Researcher: A phenylalanine in a proline-rich loop marks this site on cystatin-B from Hydra vulgaris. The binder is an antibody Fv, numbered sequentially along each chain.

Target: MSMPGGTTAMKDATDEVQHIIEKVKDQVLGKVNDALENYKAISFKTQVVAGVNYFIKVDIGNDRYIHLRVFRPLPFDNEKFELHSVQEHKSKEDELKYF

Starting design: VH: QVQLPESGPRLVKPSETLSLTCSVSGEPVIREYTYWTWIRQHPGKGLEWIGNIFYTGRTYYSPSLKTRLTISIDTSKNQFYLRLNSATAADTAVYYCAREGGPVGDYATTAFGMDVWGQGTTVTVSS VL: DIVMTQSPLSLPVTPGEPASISCRSSQSVLYVDGYDYLDWYLQKPGQSPQLLIYLASYRASGVPDRFSGSGSGTYFTLKISRVEAEDVGVYYCMQRLSSPFTFGQGTKVEIK

Predicted structure:
Amino acid sequence: MSMPGGTTAMKDATDEVQHIIEKVKDQVLGKVNDALENYKAISFKTQVVAGVNYFIKVDIGNDRYIHLRVFRPLPFDNEKFELHSVQEHKSKEDELKYF
Amino acid sequence: QVQLPESGPRLVKPSETLSLTCSVSGEPVIREYTYWTWIRQHPGKGLEWIGNIFYTGRTYYSPSLKTRLTISIDTSKNQFYLRLNSATAADTAVYYCAREGGPVGDYATTAFGMDVWGQGTTVTVSS
Amino acid sequence: DIVMTQSPLSLPVTPGEPASISCRSSQSVLYVDGYDYLDWYLQKPGQSPQLLIYLASYRASGVPDRFSGSGSGTYFTLKISRVEAEDVGVYYCMQRLSSPFTFGQGTKVEIK
């Protein structure tokens, strides 16, 4: 019997995923020193926890990328998306993995 | 093996504060994506969710109890707490603590529901 | 609040025969991640509740395979394929999608 909560296959970012990274942008700015010349979600994976973790590749311009872990609480939580981790200095080709 | 014994006074006078402790043994109370939960059961009745606290410290309370309720964690003692101010006879119940969620990392078992429960402690609110 | 309604509230059973309990929610408990946030718990006489089924259909560790959960959205079923004497107690469904988390009224299962 399989158990829920593994990360999904990687998917191209959607408008919803772009919305997610916009909601946490202030938190991202507090954690990265580089200018965000661009801020576009490229791809993502999800993981069911006590909510949903999104692992998102973000193009920040000039062939620079970051990976975000953004937590989406369940609706009872009434909290907005939370930035839980950032990996800086990623390439376009770097694989989205659990971090 | 995780265990969640509840403790606290069994008799509370009306208007006083009902205070309970859940001691977490077998794992850290700070555990990613885990909720620590309080549930109660009035005499002869079903189960009622009271509230929980997320591993980050964020709390969620039943609206009917929210103005009187505080749930907190003490990482140094590996415990979490229920504090219910201005107790009335309507607060007489068996109180349970429970764990919701599970470990994170490379595996995906954090969606378990309330998979570990304490044995329950009876609290009577009476003069 | 999401109201959880169980049927039946009392279920006398004969050992060896199947049993079925239904649970209806006043709103969907299916979330955008594709999971129904609906659990089943058993409280045996004099004991704490124990998790049987989480996310509508997944058995908790150590739960015998005679227990199964099914359903989606607003209607859910717990089935016991062959009831044993140790299965007596009160069964609760619970939703944990929306605050406050709410339980059904309970279904008391007894050997007749």

Modeller: That is the target's F76. Every structure and binding outcome here comes from computed models, not measurement.

Researcher: Heavy-chain R58, in CDR-H2, forms salt bridges with target D77 and E82. Is predicted binding worse or better with R58V?

Modeller: Neither; it is about unchanged. Valine makes no steady contact, but the pose shifts and contacts form elsewhere, perhaps compensating. The starting design stays.

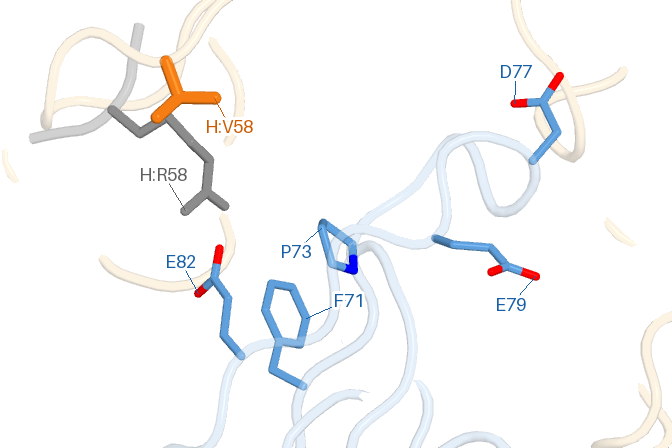
Heavy-chain R58V near target D77 and E82, with the old side chain gray, the new orange and target residues blue. Dashes in these pictures mark polar contacts in a single prediction; the text follows the consensus of the predictions, so the two can differ.

Researcher: Light-chain D33, in CDR-L1, rests against target V48 and V52. Judge D33L: does predicted binding drop?

Modeller: No, it climbs. Leucine packs against target T46 and V52, and probably suits this greasy patch better than a carboxylate. This becomes the best design so far.

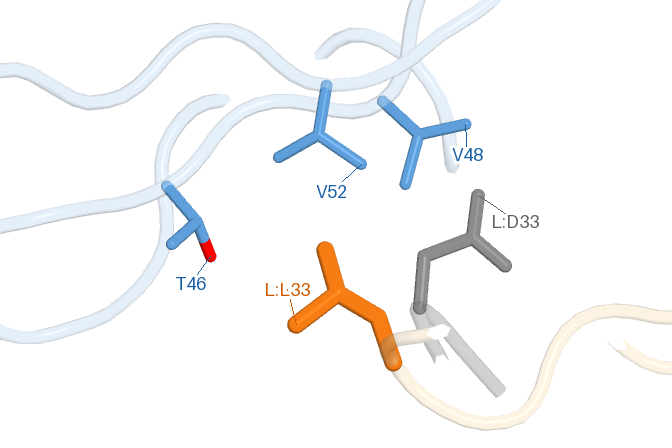
Light-chain D33L with target T46, V48 and V52.

Researcher: Light-chain Y37 touches target L74. True or false: Y37W is predicted to bind less tightly than the best design so far.

Modeller: False; binding is roughly equal. Tryptophan adds target V48 and A50, but heavy-chain D106 loses target T7 and K97, possibly cancelling the gain. It is set aside.

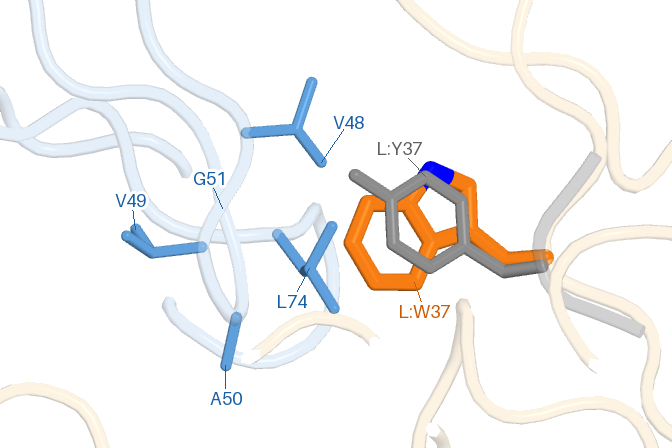
Light-chain Y37W with target V48, A50 and L74.

Researcher: Light-chain L97 contacts target P75 and the F76 backbone. Is predicted binding worse or better with light-chain L97Y + heavy-chain R58F, replacing that salt-bridging arginine?

Modeller: Far worse, with no reliable pose. Losing the arginine was tolerated earlier, so ring bulk at either position may be the trouble.

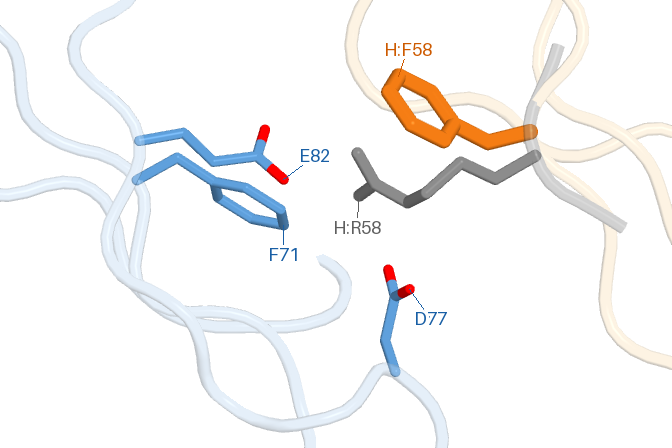
Heavy-chain R58F laid onto the earlier pose, with target F71, D77 and E82.

Researcher: Light-chain Y31 meets target P73, L74 and P75, while light-chain L55 touches target P4 and light-chain F101 touches F76. Does Y31D + L55V + F101V lower predicted binding?

Modeller: Yes, sharply, and the complex cannot be placed confidently. All three side chains shrink, probably stripping nonpolar packing, though none can be blamed individually.

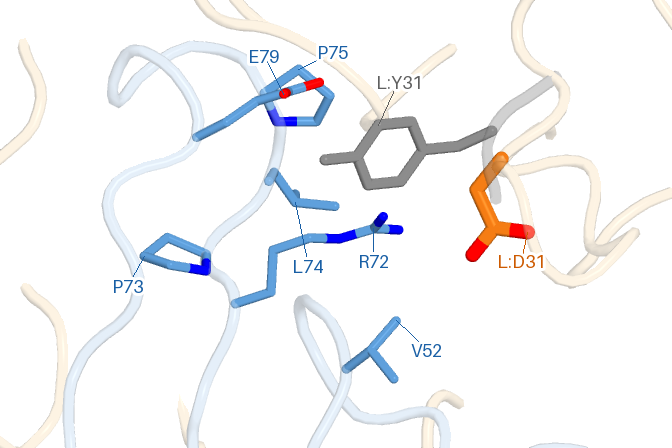
Light-chain Y31D with target P73, L74 and P75.

Researcher: Heavy-chain Y60 lies against target F76 and hydrogen-bonds to D77; light-chain Y37 touches L74. True or false: heavy-chain Y60F + light-chain Y37W weakens predicted binding.

Modeller: False; it tightens, and both are kept. Phenylalanine packs on F76 and D77 without the hydrogen bond, and tryptophan again spans target V48, A50 and L74. Since Y37W alone was neutral, removing the hydroxyl seems to help, at least in this pairing.

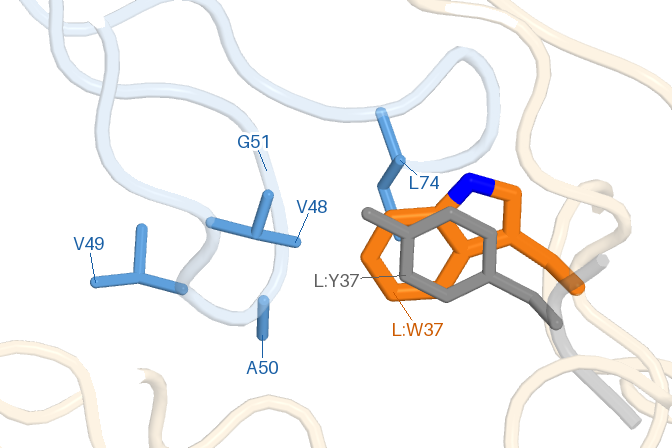
Light-chain Y37W with target V48, A50 and L74.

Researcher: Heavy-chain Y35 contacts target A50 and F76 and hydrogen-bonds to D77; heavy-chain Y55 grazes target H84. Is Y35E + Y55R predicted to be worse or better?

Modeller: Worse. Glutamate only brushes F76, and arginine finds no steady partner. Lost ring packing and an acid near D77 could both contribute.

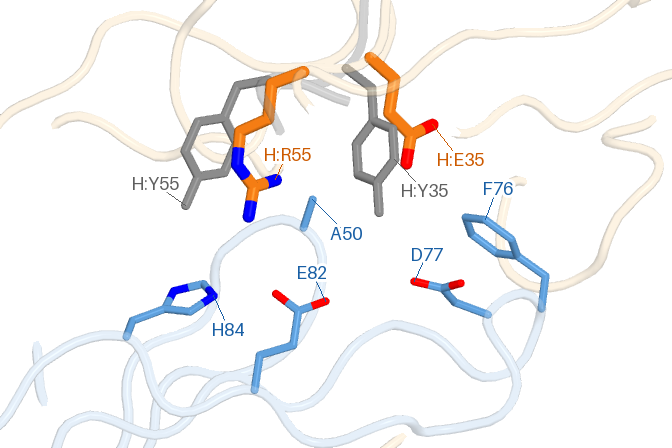
Heavy-chain Y35E + Y55R with target A50, F76, D77 and H84.

Researcher: Heavy-chain T110 skims target V48 and V49, while light-chain S99 and F101 contact F76. Judge heavy-chain T110G + light-chain S99L + F101S: does predicted binding drop?

Modeller: No, it climbs, and all three carry forward. Glycine and serine make only faint contact, but leucine packs on F76, now joined by heavy-chain W49 and N52 as heavy-chain Y35 lets go. F76 may sit in a better pocket, though no single mutation earns the credit.

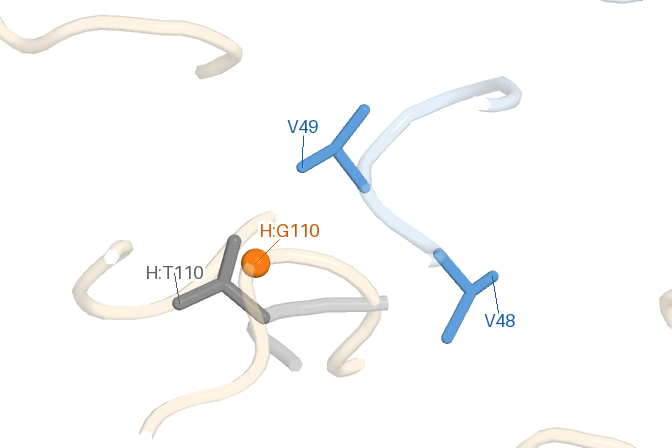
Heavy-chain T110G with target V48 and V49.

Researcher: Light-chain Y35 touches target P4 and V48, light-chain Y54 touches P4, and light-chain L99 touches F76. True or false: Y35W + Y54W + L99F is expected to bind less tightly.

Modeller: True. The larger side chains keep the same partners, while heavy-chain W49 and N52 lose F76 and light-chain L97 loses its backbone hydrogen bond. Crowding around F76 is a plausible cause.

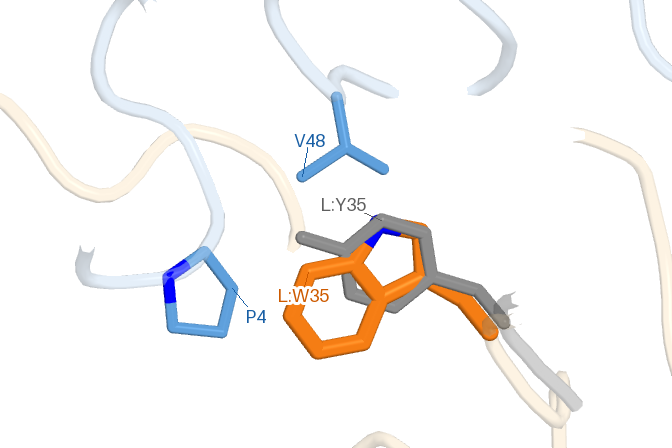
Light-chain Y35W with target P4 and V48.

Researcher: Light-chain L33 sits against target T46 and V52, and light-chain Y54 against P4. Is predicted binding worse or better with L33F + Y54H?

Modeller: Worse. Phenylalanine additionally reaches the target's own Y54, but histidine loses P4. Either that loss or a poorer fit for the ring could be responsible.

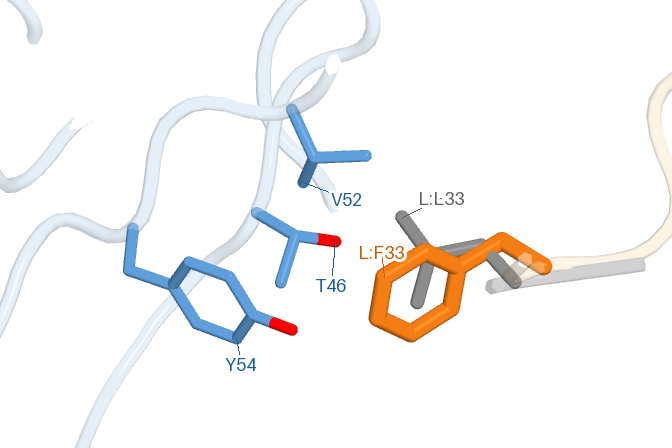
Light-chain L33F with target T46, V52 and Y54.

Researcher: Light-chain Y31 covers target L74 and P75, hydrogen-bonding to E79 and the P73 backbone. Does predicted binding drop with Y31W?

Modeller: No, it holds steady. Tryptophan spreads over target G51 and R72 through P75 but gives up both hydrogen bonds, apparently an even trade. Tyrosine stays.

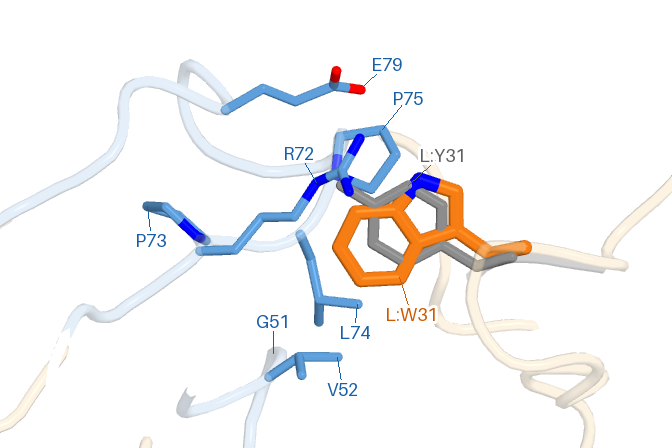
Light-chain Y31W with target G51, R72, P73, L74, P75 and E79.

Researcher: Heavy-chain G101, in CDR-H3, has no steady target contact. True or false: G101Y weakens predicted binding.

Modeller: True, greatly, and no dependable pose emerges. Contacts do not explain this; the loop may need glycine's small size or flexibility.

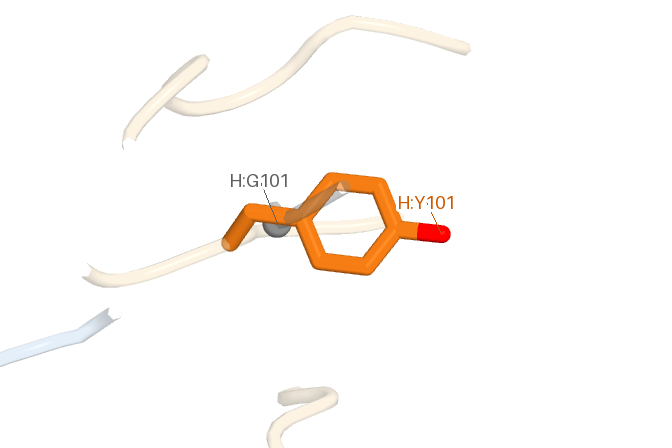
Heavy-chain G101Y laid onto the earlier pose, with no target residue close enough to draw.

Researcher: Light-chain W37 spans target V48, A50 and L74; light-chain S98 brushes P75 and F76, and light-chain L99 packs against F76. Is W37V + S98Q + L99V predicted to be worse or better?

Modeller: Far worse. V37 scarcely reaches L74, and Q98 only grazes F76. V99 keeps F76, but heavy-chain W49 and N52 lose it. The shorter valines probably leave hydrophobic space unfilled.

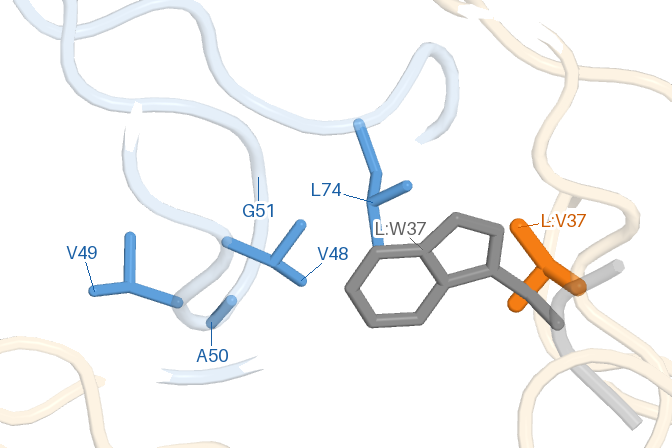
Light-chain W37V with target V48, A50 and L74.

Researcher: Heavy-chain A108 skims target G5, G6 and Q47, heavy-chain A111 contacts V48 and V49, and light-chain Y58 covers target S2 through P4. Judge heavy-chain A108Y + A111M + light-chain Y58K: does predicted binding drop?

Modeller: Yes. Methionine keeps both valines, but the new tyrosine and lysine lack steady contacts, and heavy-chain D106 loses its hydrogen bonds to target T7. The hold on the target's N-terminus seems to loosen.

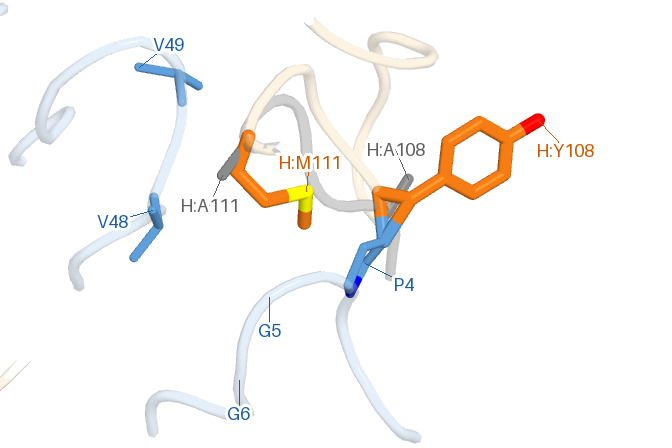
Heavy-chain A108Y + A111M with target G5, G6, V48 and V49.

Researcher: Light-chain S57, in CDR-L2, has no lasting contact with the target. True or false: S57N is predicted to bind less tightly.

Modeller: False; binding is roughly equal. Asparagine makes no steady contact either, which likely explains it. Serine stays.

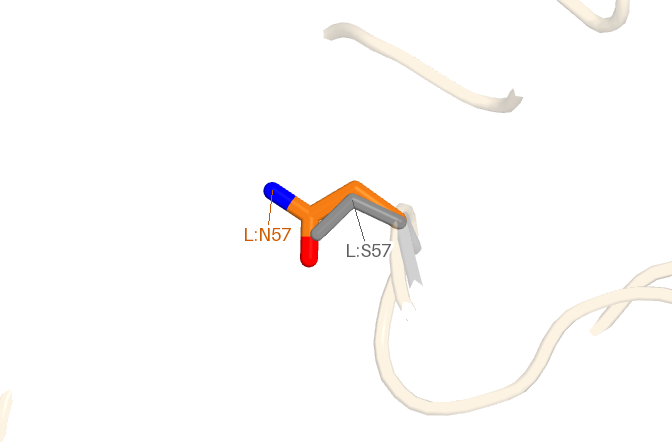
Light-chain S57N, with no target residue close enough to draw.

Researcher: Heavy-chain A111 touches target V48 and V49, and heavy-chain F112 touches M3. Light-chain Y31 lies along the target's P73 loop, and light-chain V32 contacts V52 and R72. Is predicted binding worse or better with heavy-chain A111S + F112L + light-chain Y31W + V32T?

Modeller: Better, and all four are kept. S111 loses its contacts and T32 touches only lightly, but L112 packs against target P4, G5 and V48. W31 covers G51, V52 and R72 through P75, and this time hydrogen-bonds to E79. Y31W alone was neutral, so the gain seems to need at least one of its companions.

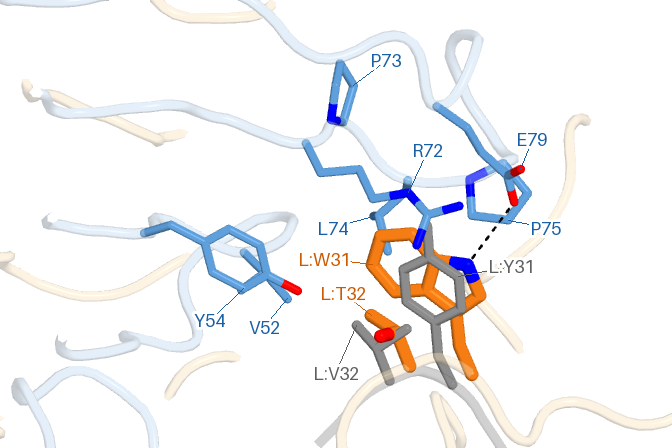
Light-chain Y31W + V32T with target V52, R72, P73, L74, P75 and E79.

Researcher: Light-chain W31 now makes that broad contact, from target G51 to E79. Does predicted binding drop with W31N?

Modeller: Yes, steeply. Asparagine touches only target F76, which heavy-chain W49 and N52 lose. Since tyrosine and tryptophan both serve here, a broad aromatic face seems to be what matters.

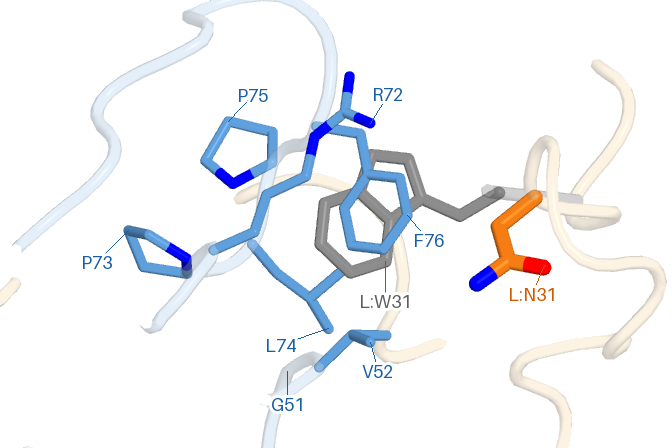
Light-chain W31N with target G51, V52, R72, P75 and F76.

Researcher: Which design is best overall?

Modeller: The one carrying heavy-chain Y60F + T110G + A111S + F112L and light-chain Y31W + V32T + D33L + Y37W + S99L + F101S. Its modelled interface is confident, and it is predicted to bind far better than the start.

Final design: VH: QVQLPESGPRLVKPSETLSLTCSVSGEPVIREYTYWTWIRQHPGKGLEWIGNIFYTGRTFYSPSLKTRLTISIDTSKNQFYLRLNSATAADTAVYYCAREGGPVGDYATGSLGMDVWGQGTTVTVSS VL: DIVMTQSPLSLPVTPGEPASISCRSSQSVLWTLGYDWLDWYLQKPGQSPQLLIYLASYRASGVPDRFSGSGSGTYFTLKISRVEAEDVGVYYCMQRLSLPSTFGQGTKVEIK

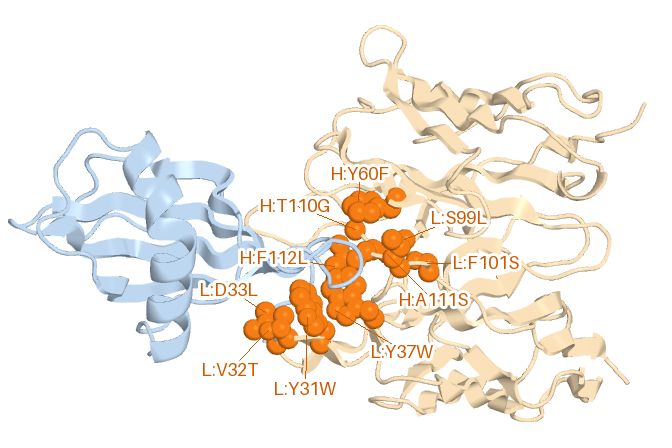
The final complex, with the target pale blue, the binder pale orange and side chains that differ from the start as orange spheres.

Researcher: What does this target want from a binder?

Modeller: The predictions favor mostly nonpolar packing. Target F76 is enclosed by heavy-chain W49, N52 and F60 and light-chain L99. The neighbouring loop suits a large aromatic at light-chain 31, with tryptophan at light-chain 37 bridging V48, A50 and L74, and leucine at light-chain 33 covering T46 and V52. Heavy-chain L112 and light-chain Y35, L55 and Y58 gather around target P4.

Polar contacts persist from heavy-chain Y33 to target N53, R69 and H84, and from heavy-chain D106 to T7, while the salt bridges of heavy-chain R58 appear dispensable.

The predictions argue against an acid at light-chain 33, a small polar residue at light-chain 31 and bulk at heavy-chain G101. Less certainly, since those mutations came in groups, they discourage shrinking light-chain W37, crowding F76 or removing the tyrosines around P4.